A tyrosine in a surface loop was the most distinctive residue of the site on the target, a Rieske domain-containing protein from Mucilaginibacter. All structures were computed, and each effect came from comparing modelled interfaces rather than from measurement.

Target sequence: MIASAGVAIGSLASCSTLPVYQTAISNQTVTVPASLFEKSNLQIIQPKNLYYNIALKKENDGSYTALLLRCTHADNQLITTGNGYKCTLHGSAFNQEGQVTIGPAEKPLHKYPTEINNGQIIIHLS

Starting minibinder, 64 residues: GEYYFRLLPEKIREKFFNFFYREKQNEYAPEMDGEDFLEFYKENAEELYRENRDEFYEWLEERQ

Here is the predicted structure of the unmutated complex.
């Protein structure tokens, strides 16, 4: 049995963690404060009413790219790794731009349109 | 639901992984990177499922 609170497990620190921003879909959009990108170019967005995480990346030109972290082969949730996104079911891998680097997936990750308004990044899910 | 993780259909095992990754990672494996987390999860899946089974099925029910 794993000990409650995972004392030996929950105390293990790693070299790095990616920022996770918990939110929700409202009016078919997700809104993210742009201030989250002051020290990081990547945020993992977790809308509680969406099954999948969204990777939100600030580009060099100040625009934002929103990638749906859904494997294009098996439709499972992708995990975030140091150099991209990985499918835990069949081993597909995607780079930070959402392009397939290891099959069996064949299609890039879905991208959502974004816009910036009053210091907020708006991700349009429809 | 099924009591043993290894007897779950593949689709349900994938859903449990997503539940655990999103809802329970900070409790069990804070600051663990994705590769280390995956290794930890694979090594402990039966115990993680047993300890979180009821919450998992509530989570699934809420997402219908």
């Amino acid at each position: 049995m794993i000990a409650s609170a995972g004392v030996a497990i929950g105390s293990l620190a790693s070299c790095s963690t990616l920022p996770v921003y918990q939110t929700a879909i409202s009016n078919q959009t997700v809104t993210v404060p742009a201030s989250l990108f002051e020290k990081s170019n990547l945020q993992i967005i977790q809308p509680k009413n969406l099954y999948y995480n969204i990777a939100l990346k600030k580009e060099n030109d100040g625009s934002y790219t929103a990638l749906l972290l859904r494997c294009t082969h098996a439709d499972n949730q992708l995990i975030t790794t140091g150099n991209g996104y990985k499918c835990t079911l069949h081993g597909s891998a995607f780079n930070q731009e959402g392009q397939v680097t290891i099959g069996p997936a064949e299609k890039p990750l879905h991208k959502y349109p974004t816009e910036i308004n009053n210091g907020q990044i708006i991700i349009h899910l429809s | 639901g099924e009591y043993y993780f290894r007897l779950l259909p593949e689709k349900i095992r994938e859903k449990f992984f997503n539940f655990f990754y999103r809802e329970k990672q900070n409790e069990y494996a804070p600051e663990m990177d994705g590769e280390d987390f995956l290794e930890f999860y694979k090594e402990n899946a039966e115990e993680l499922y047993r300890e979180n089974r009821d919450e998992f099925y509530e989570w699934l029910e809420e997402r219908q």

That tyrosine, target Y51, met binder E14, N18 and R22 from helix 1 and W59 from helix 2. Nearby, binder F17 and L38 covered target I79 and T88. Each design was made from, and compared with, the best so far, called the reference. All mutations were in the binder.

## Design 1: E31Q/L38I

Predicted binding was essentially unchanged by E31Q/L38I. In the loop between the helices, E31 had only grazed target S14, S16 and T17, whereas Q31 made a backbone hydrogen bond to S16. On helix 2, isoleucine lay against target I79 and T88 as leucine had. Neither mutation was kept.

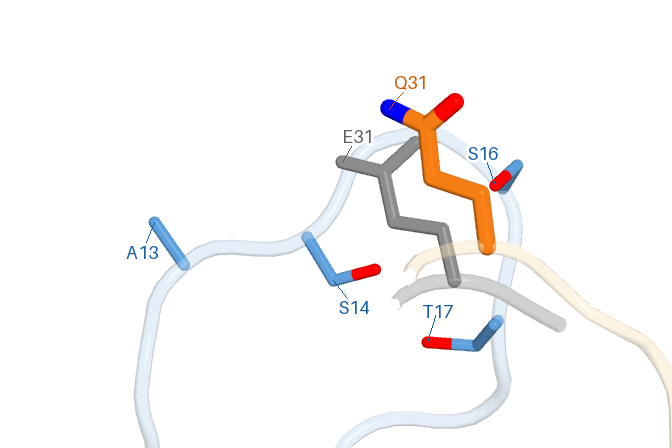
E31Q near target A13, S14, S16 and T17, with the old side chain in gray, the new one in orange and target residues in blue. Each close-up shows one of several predicted models, with close polar atoms joined by dashes; the discussion ignores those that don't recur across predictions.

## Design 2: F17M/E31Q

F17M/E31Q was predicted to weaken binding greatly. The F17 ring on helix 1 had rested on target I79 and T88, but the variant could not be placed reliably, so its contacts were unknown. Exchanging a rigid ring for a flexible chain may have contributed, although the loop changed too.

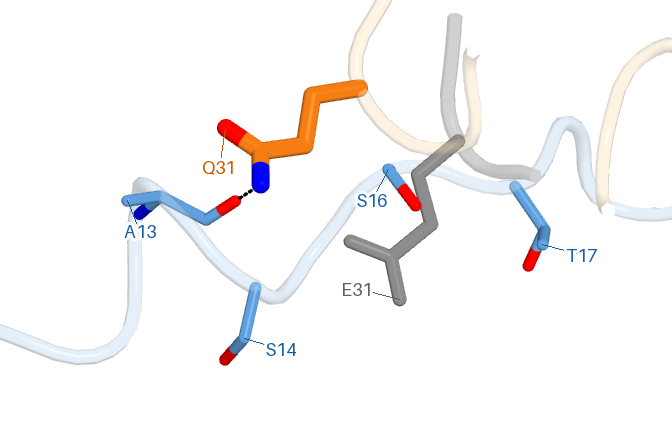
E31Q with target A13, S14, S16 and T17.

## Design 3: N26D/E31Q

The predicted effect of N26D/E31Q was about neutral. Position 26 on helix 1 made no lasting target contact as either residue, and Q31 merely brushed target C15. The salt bridge from binder E35 to target K86 was lost with no evident net cost. The starting design remained the reference.

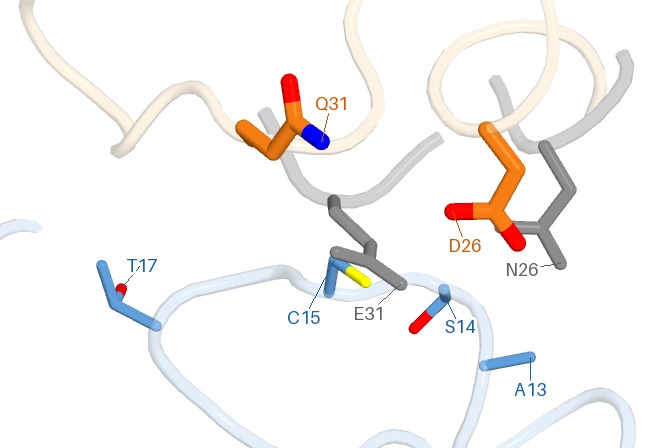
N26D/E31Q with target A13, S14, C15 and T17.

## Design 4: Y3E/R63W

Y3E/R63W was predicted to strengthen binding. Near the end of helix 2, R63 had hydrogen-bonded to the backbone of target K48. W63 instead lay against target N49, L50 and Y51, and the binder shifted on the target. The broad indole plausibly covered this loop better than a flexible, charged chain. Position 3 had no persistent contact before or after, but its contribution was not separated. Both mutations were carried forward.

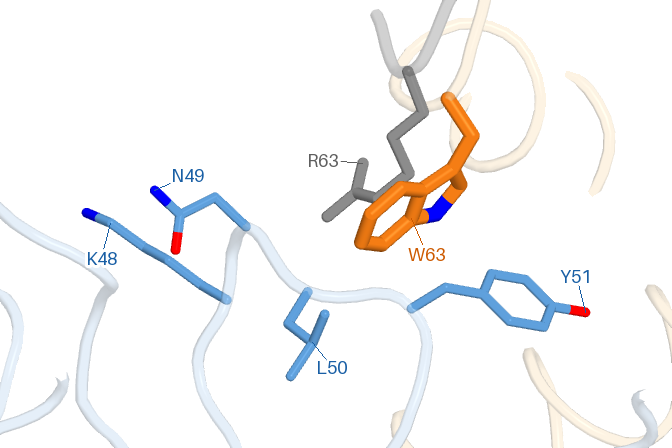
R63W beside target K48, N49, L50 and Y51.

## Design 5: Y21V/P30I

The Y21V/P30I variant was a far poorer predicted binder. Y21 on helix 1 had lain across target Q77 and I79, while loop residue P30 had skimmed target S16. No dependable binding mode emerged afterwards. Valine may have been too short to replace the ring, and losing proline may have loosened the loop.

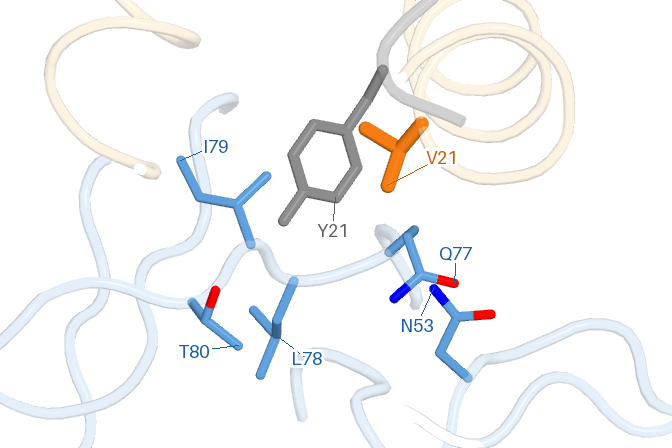
Y21V with target N53, Q77, L78, I79 and T80.

## Design 6: N18V/P30Y

With N18V/P30Y, predicted binding was sharply reduced. N18 had hydrogen-bonded to target Q77 and the backbone of target Y51. Valine still touched both residues but had no polar group for those bonds, a likely cost. Y30 scarcely reached target S14. The binder also moved, and its R22 exchanged a hydrogen bond to target P47 for others to Q46 and N53.

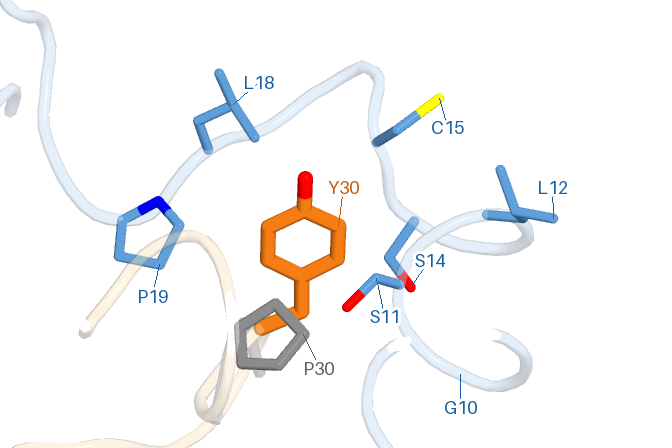
P30Y near target S14, C15 and L18, with the old binder laid onto the new pose.

## Design 7: F17M

Alone, F17M had a strongly negative predicted effect. Methionine kept the contacts with target I79 and T88, but its neighbours on helix 1 fared differently: N18 lost its hydrogen bond and packing with target Y51, and Y21 left target Q77. New hydrogen bonds from binder E14 to target N76 and T88 apparently did not compensate. In this background, the ring may have helped seat the helix.

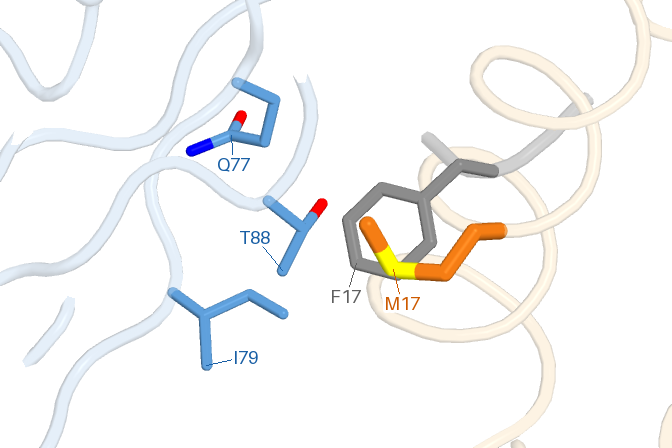
F17M with target Q77, I79 and T88.

## Design 8: N18S

N18S was predicted to diminish binding severely. Serine still touched target Y51, but the hydrogen bond to that residue's backbone disappeared, as did the contacts with target Q77. This single mutation suggested that polarity was not enough, and that the position needed the reach of asparagine's amide, with its paired donor and acceptor.

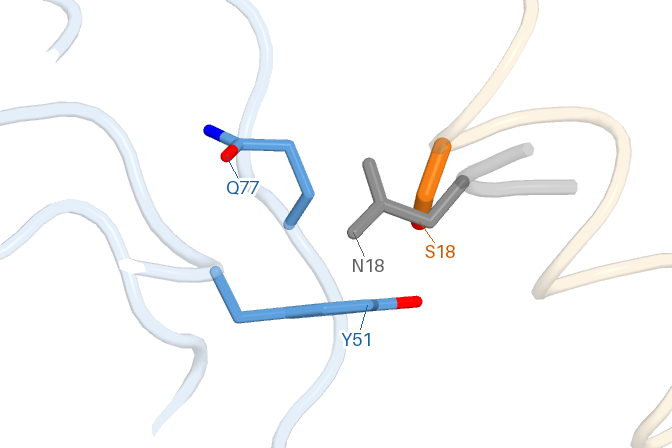
N18S beside target Y51 and Q77.

## Design 9: E14W/W59Y

E14W/W59Y gave a much poorer predicted binder. E14 had hydrogen-bonded to target Y51 and the Q77 backbone, and W59 had leaned on the same tyrosine. The new complex was too uncertain to interpret. Tryptophan may have crowded the polar site around position 14, and the smaller ring at 59 may have covered less of Y51.

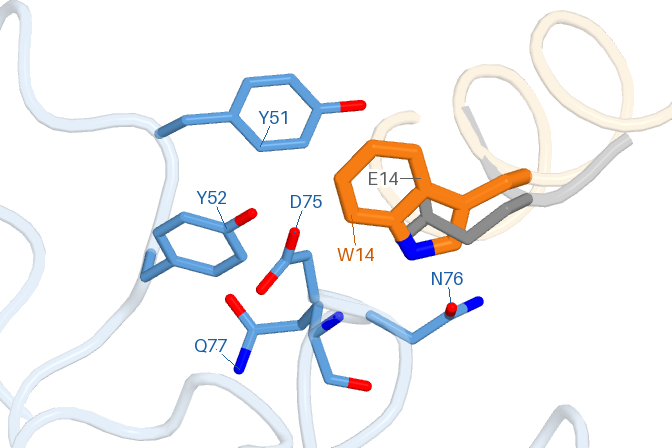
E14W with target Y51, Y52, D75, N76 and Q77.

## Design 10: L38I

L38I was predicted to boost binding. Isoleucine retained target I79 and T88 and also reached K86. Elsewhere, binder Y21 gained a hydrogen bond to target N53, and binder Q25 and F37 met target L18. Branching closer to the backbone probably fitted this patch better while preserving hydrophobicity. The mutation had brought no gain in design 1, where it came with E31Q in a different background. This design became the reference.

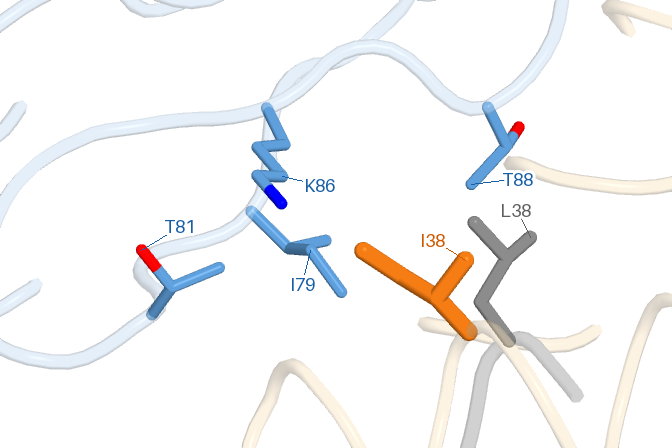
L38I with target I79, T81, K86 and T88.

## Design 11: N18Q/R22Q

Predicted binding was greatly reduced by N18Q/R22Q. N18 had bonded to the backbone of target Y51, and R22 to that of target P47, L50 and Y51. The variant found no convincing position on the target. Glutamine may have been too long at 18, and at 22 it lacked arginine's array of donors for backbone carbonyls.

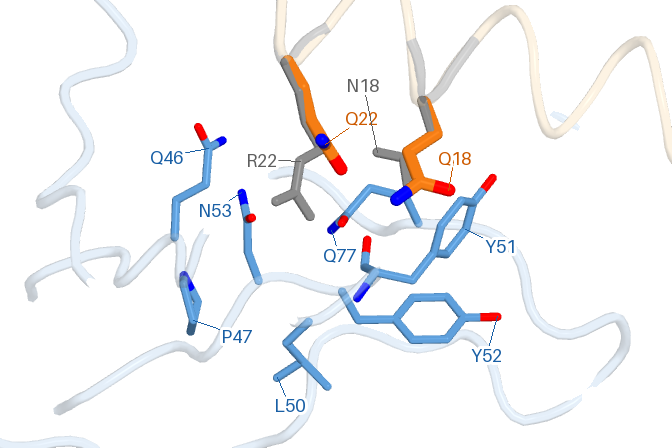
N18Q/R22Q near target P47, L50, Y51 and Q77, with the variant laid onto the earlier design's pose.

## Design 12: F17H/E31Y

For F17H/E31Y, the predicted effect was strongly negative. F17 had covered target I79 and T88, and E31 had lightly touched target T17; their replacements could not be located with confidence. A polar imidazole probably suited the I79 surface poorly, though the bulky tyrosine in the loop could also have interfered.

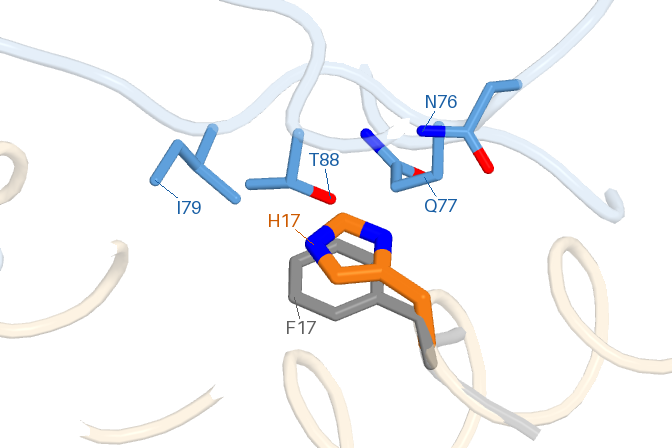
F17H with target N76, Q77, I79 and T88.

## Design 13: E10P/I38T

E10P/I38T was predicted to weaken binding drastically. E10 had contacted target L89 and hydrogen-bonded to H90, while I38 had sat against target I79, K86 and T88. No trustworthy arrangement was obtained. Proline could have distorted helix 1, and threonine offered less hydrophobic surface at 38.

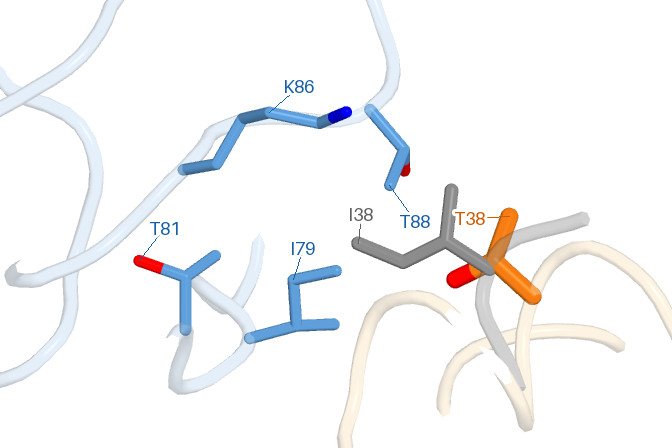
I38T beside target I79, T81, K86 and T88.

## Design 14: E14T/N18H

A far poorer predicted binder resulted from E14T/N18H. The shorter T14 still touched target N76 but lost glutamate's hydrogen bonds to Y51 and the Q77 backbone. H18 bonded to target Y51 and Q77 and additionally touched Y52, while binder Y21 lost its bond to target N53. The extra histidine contacts apparently could not offset the losses.

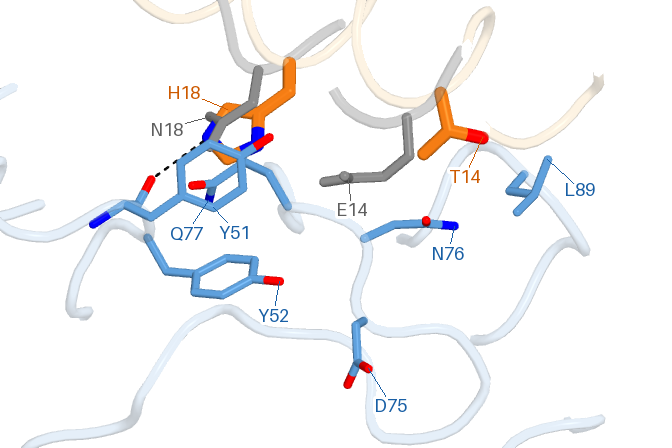
E14T/N18H with target Y51, Y52, N76 and Q77.

## Design 15: P30G/W63R

P30G/W63R was predicted to diminish binding. Arginine recovered its bond to the backbone of target K48 but gave up tryptophan's contacts with N49, L50 and Y51. Glycine, like proline, hardly met target S16 and T17. The result agreed with design 4 in suggesting a preference for tryptophan at 63, although a second mutation was again present.

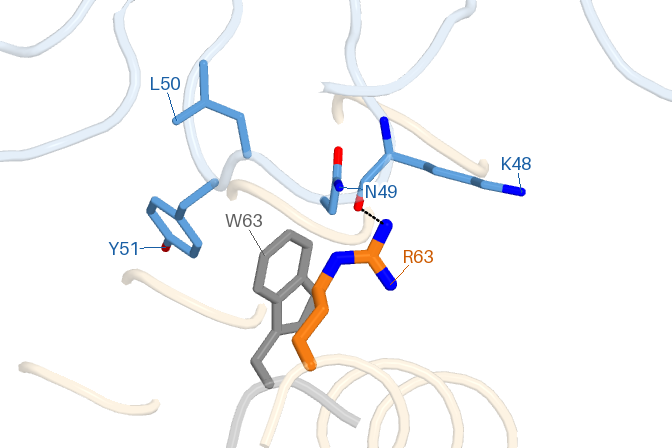
W63R beside target K48, N49, L50 and Y51.

## Design 16: E31Q

With E31Q alone, predicted binding was much reduced. Glutamine settled against target C15 and T17, where glutamate had only grazed T17. However, binder Y21 lost its bond to target N53, and binder F37 left target L18. These modest changes did not readily explain so large an effect.

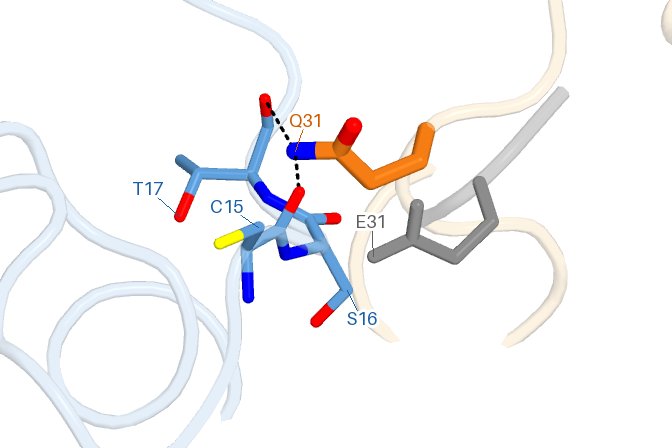
E31Q near target C15, S16 and T17, with the old binder laid onto the new pose.

## Design 17: R22D/P30Q

R22D/P30Q had a large negative predicted effect. R22 had touched target Q46 and bonded to the backbone of P47, L50 and Y51, whereas P30 had been peripheral. The variant's placement was unresolved. Short, acidic aspartate could not donate those bonds and would probably have been repelled by the carbonyl oxygens, but P30Q may have shared responsibility.

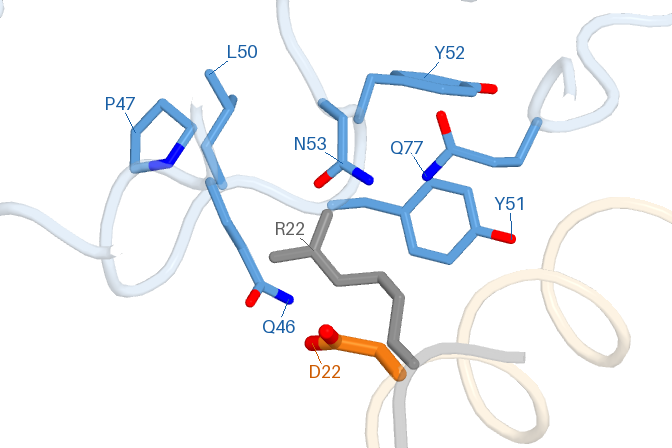
R22D with target Q46, P47, L50 and Y51.

## Design 18: F17M/N26D

Predicted binding was improved by F17M/N26D. Methionine lay on target Q77 and I79, where phenylalanine had covered I79 and T88, and position 26 still made no lasting contact. Binder Y21 traded its bond to target N53 for one to the T80 backbone, and binder Q25 and F37 left target L18.

F17M had fared badly in designs 2 and 7, both of which carried L38 and N26. I38, D26 or both may have allowed methionine to settle differently, but the contacts did not establish a cause. Both mutations were kept.

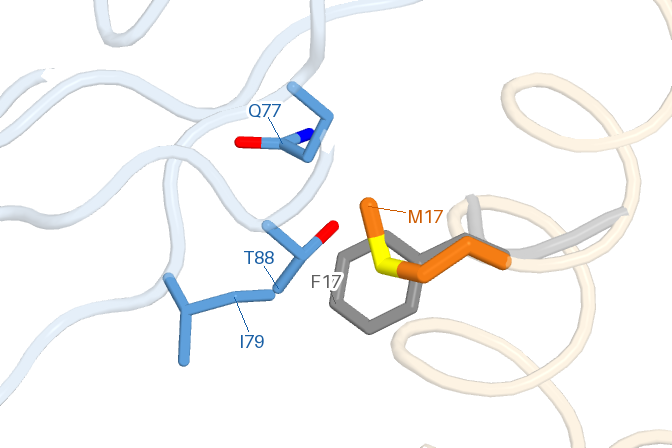
F17M near target Q77, I79 and T88, with the old binder laid onto the new pose.

## Design 19: D33V/F37N

D33V/F37N was predicted to weaken binding severely. Loop residue D33 had skimmed target S16 and T17, and F37 on helix 2 had rested on target I79. The variant had no reliably modelled interface. Asparagine may have removed hydrophobic cover from I79, while valine may have disturbed the loop.

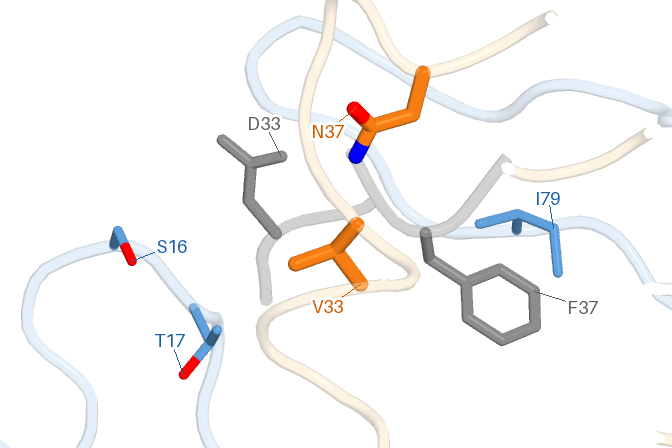
D33V/F37N near target S16, T17 and I79, with the variant laid onto the earlier design's pose.

## The final design and the target's preferences

Design 18 was the best overall. It carried Y3E/F17M/N26D/L38I/R63W and was a far better predicted binder than the start, with a confidently modelled interface.

Final sequence: GEEYFRLLPEKIREKFMNFFYREKQDEYAPEMDGEDFIEFYKENAEELYRENRDEFYEWLEEWQ

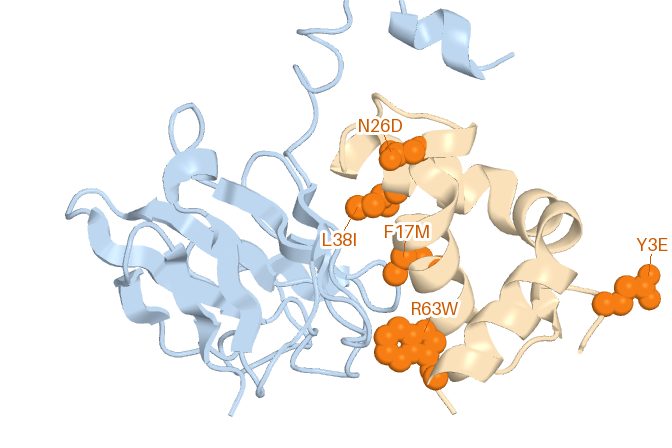
The whole final complex, with the target in pale blue, the binder in pale orange and side chains that differ from the start as orange spheres.

Around target Y51 and Q77, the predictions favored polar binder side chains of a particular reach: glutamate at 14 and asparagine at 18 to bond with both residues, and arginine at 22 to engage the backbone of target P47, L50 and Y51. Binder tryptophans at 59 and 63 covered that loop.

Around target I79, they favored hydrophobic cover from binder Y21, F37 and I38, with phenylalanine or methionine at 17 depending on the surrounding sequence. Binder E10 and E35 added polar contacts with target H90 and K86, respectively. Many of these preferences rested on paired mutations, and E35 was never varied.

The predictions disfavored shortening or replacing N18, as well as designs that put smaller or more polar residues against target I79, removed E14 or R22, or placed proline in helix 1. Added contacts from the connecting loop brought no predicted benefit, and glutamate remained the favored residue at 31.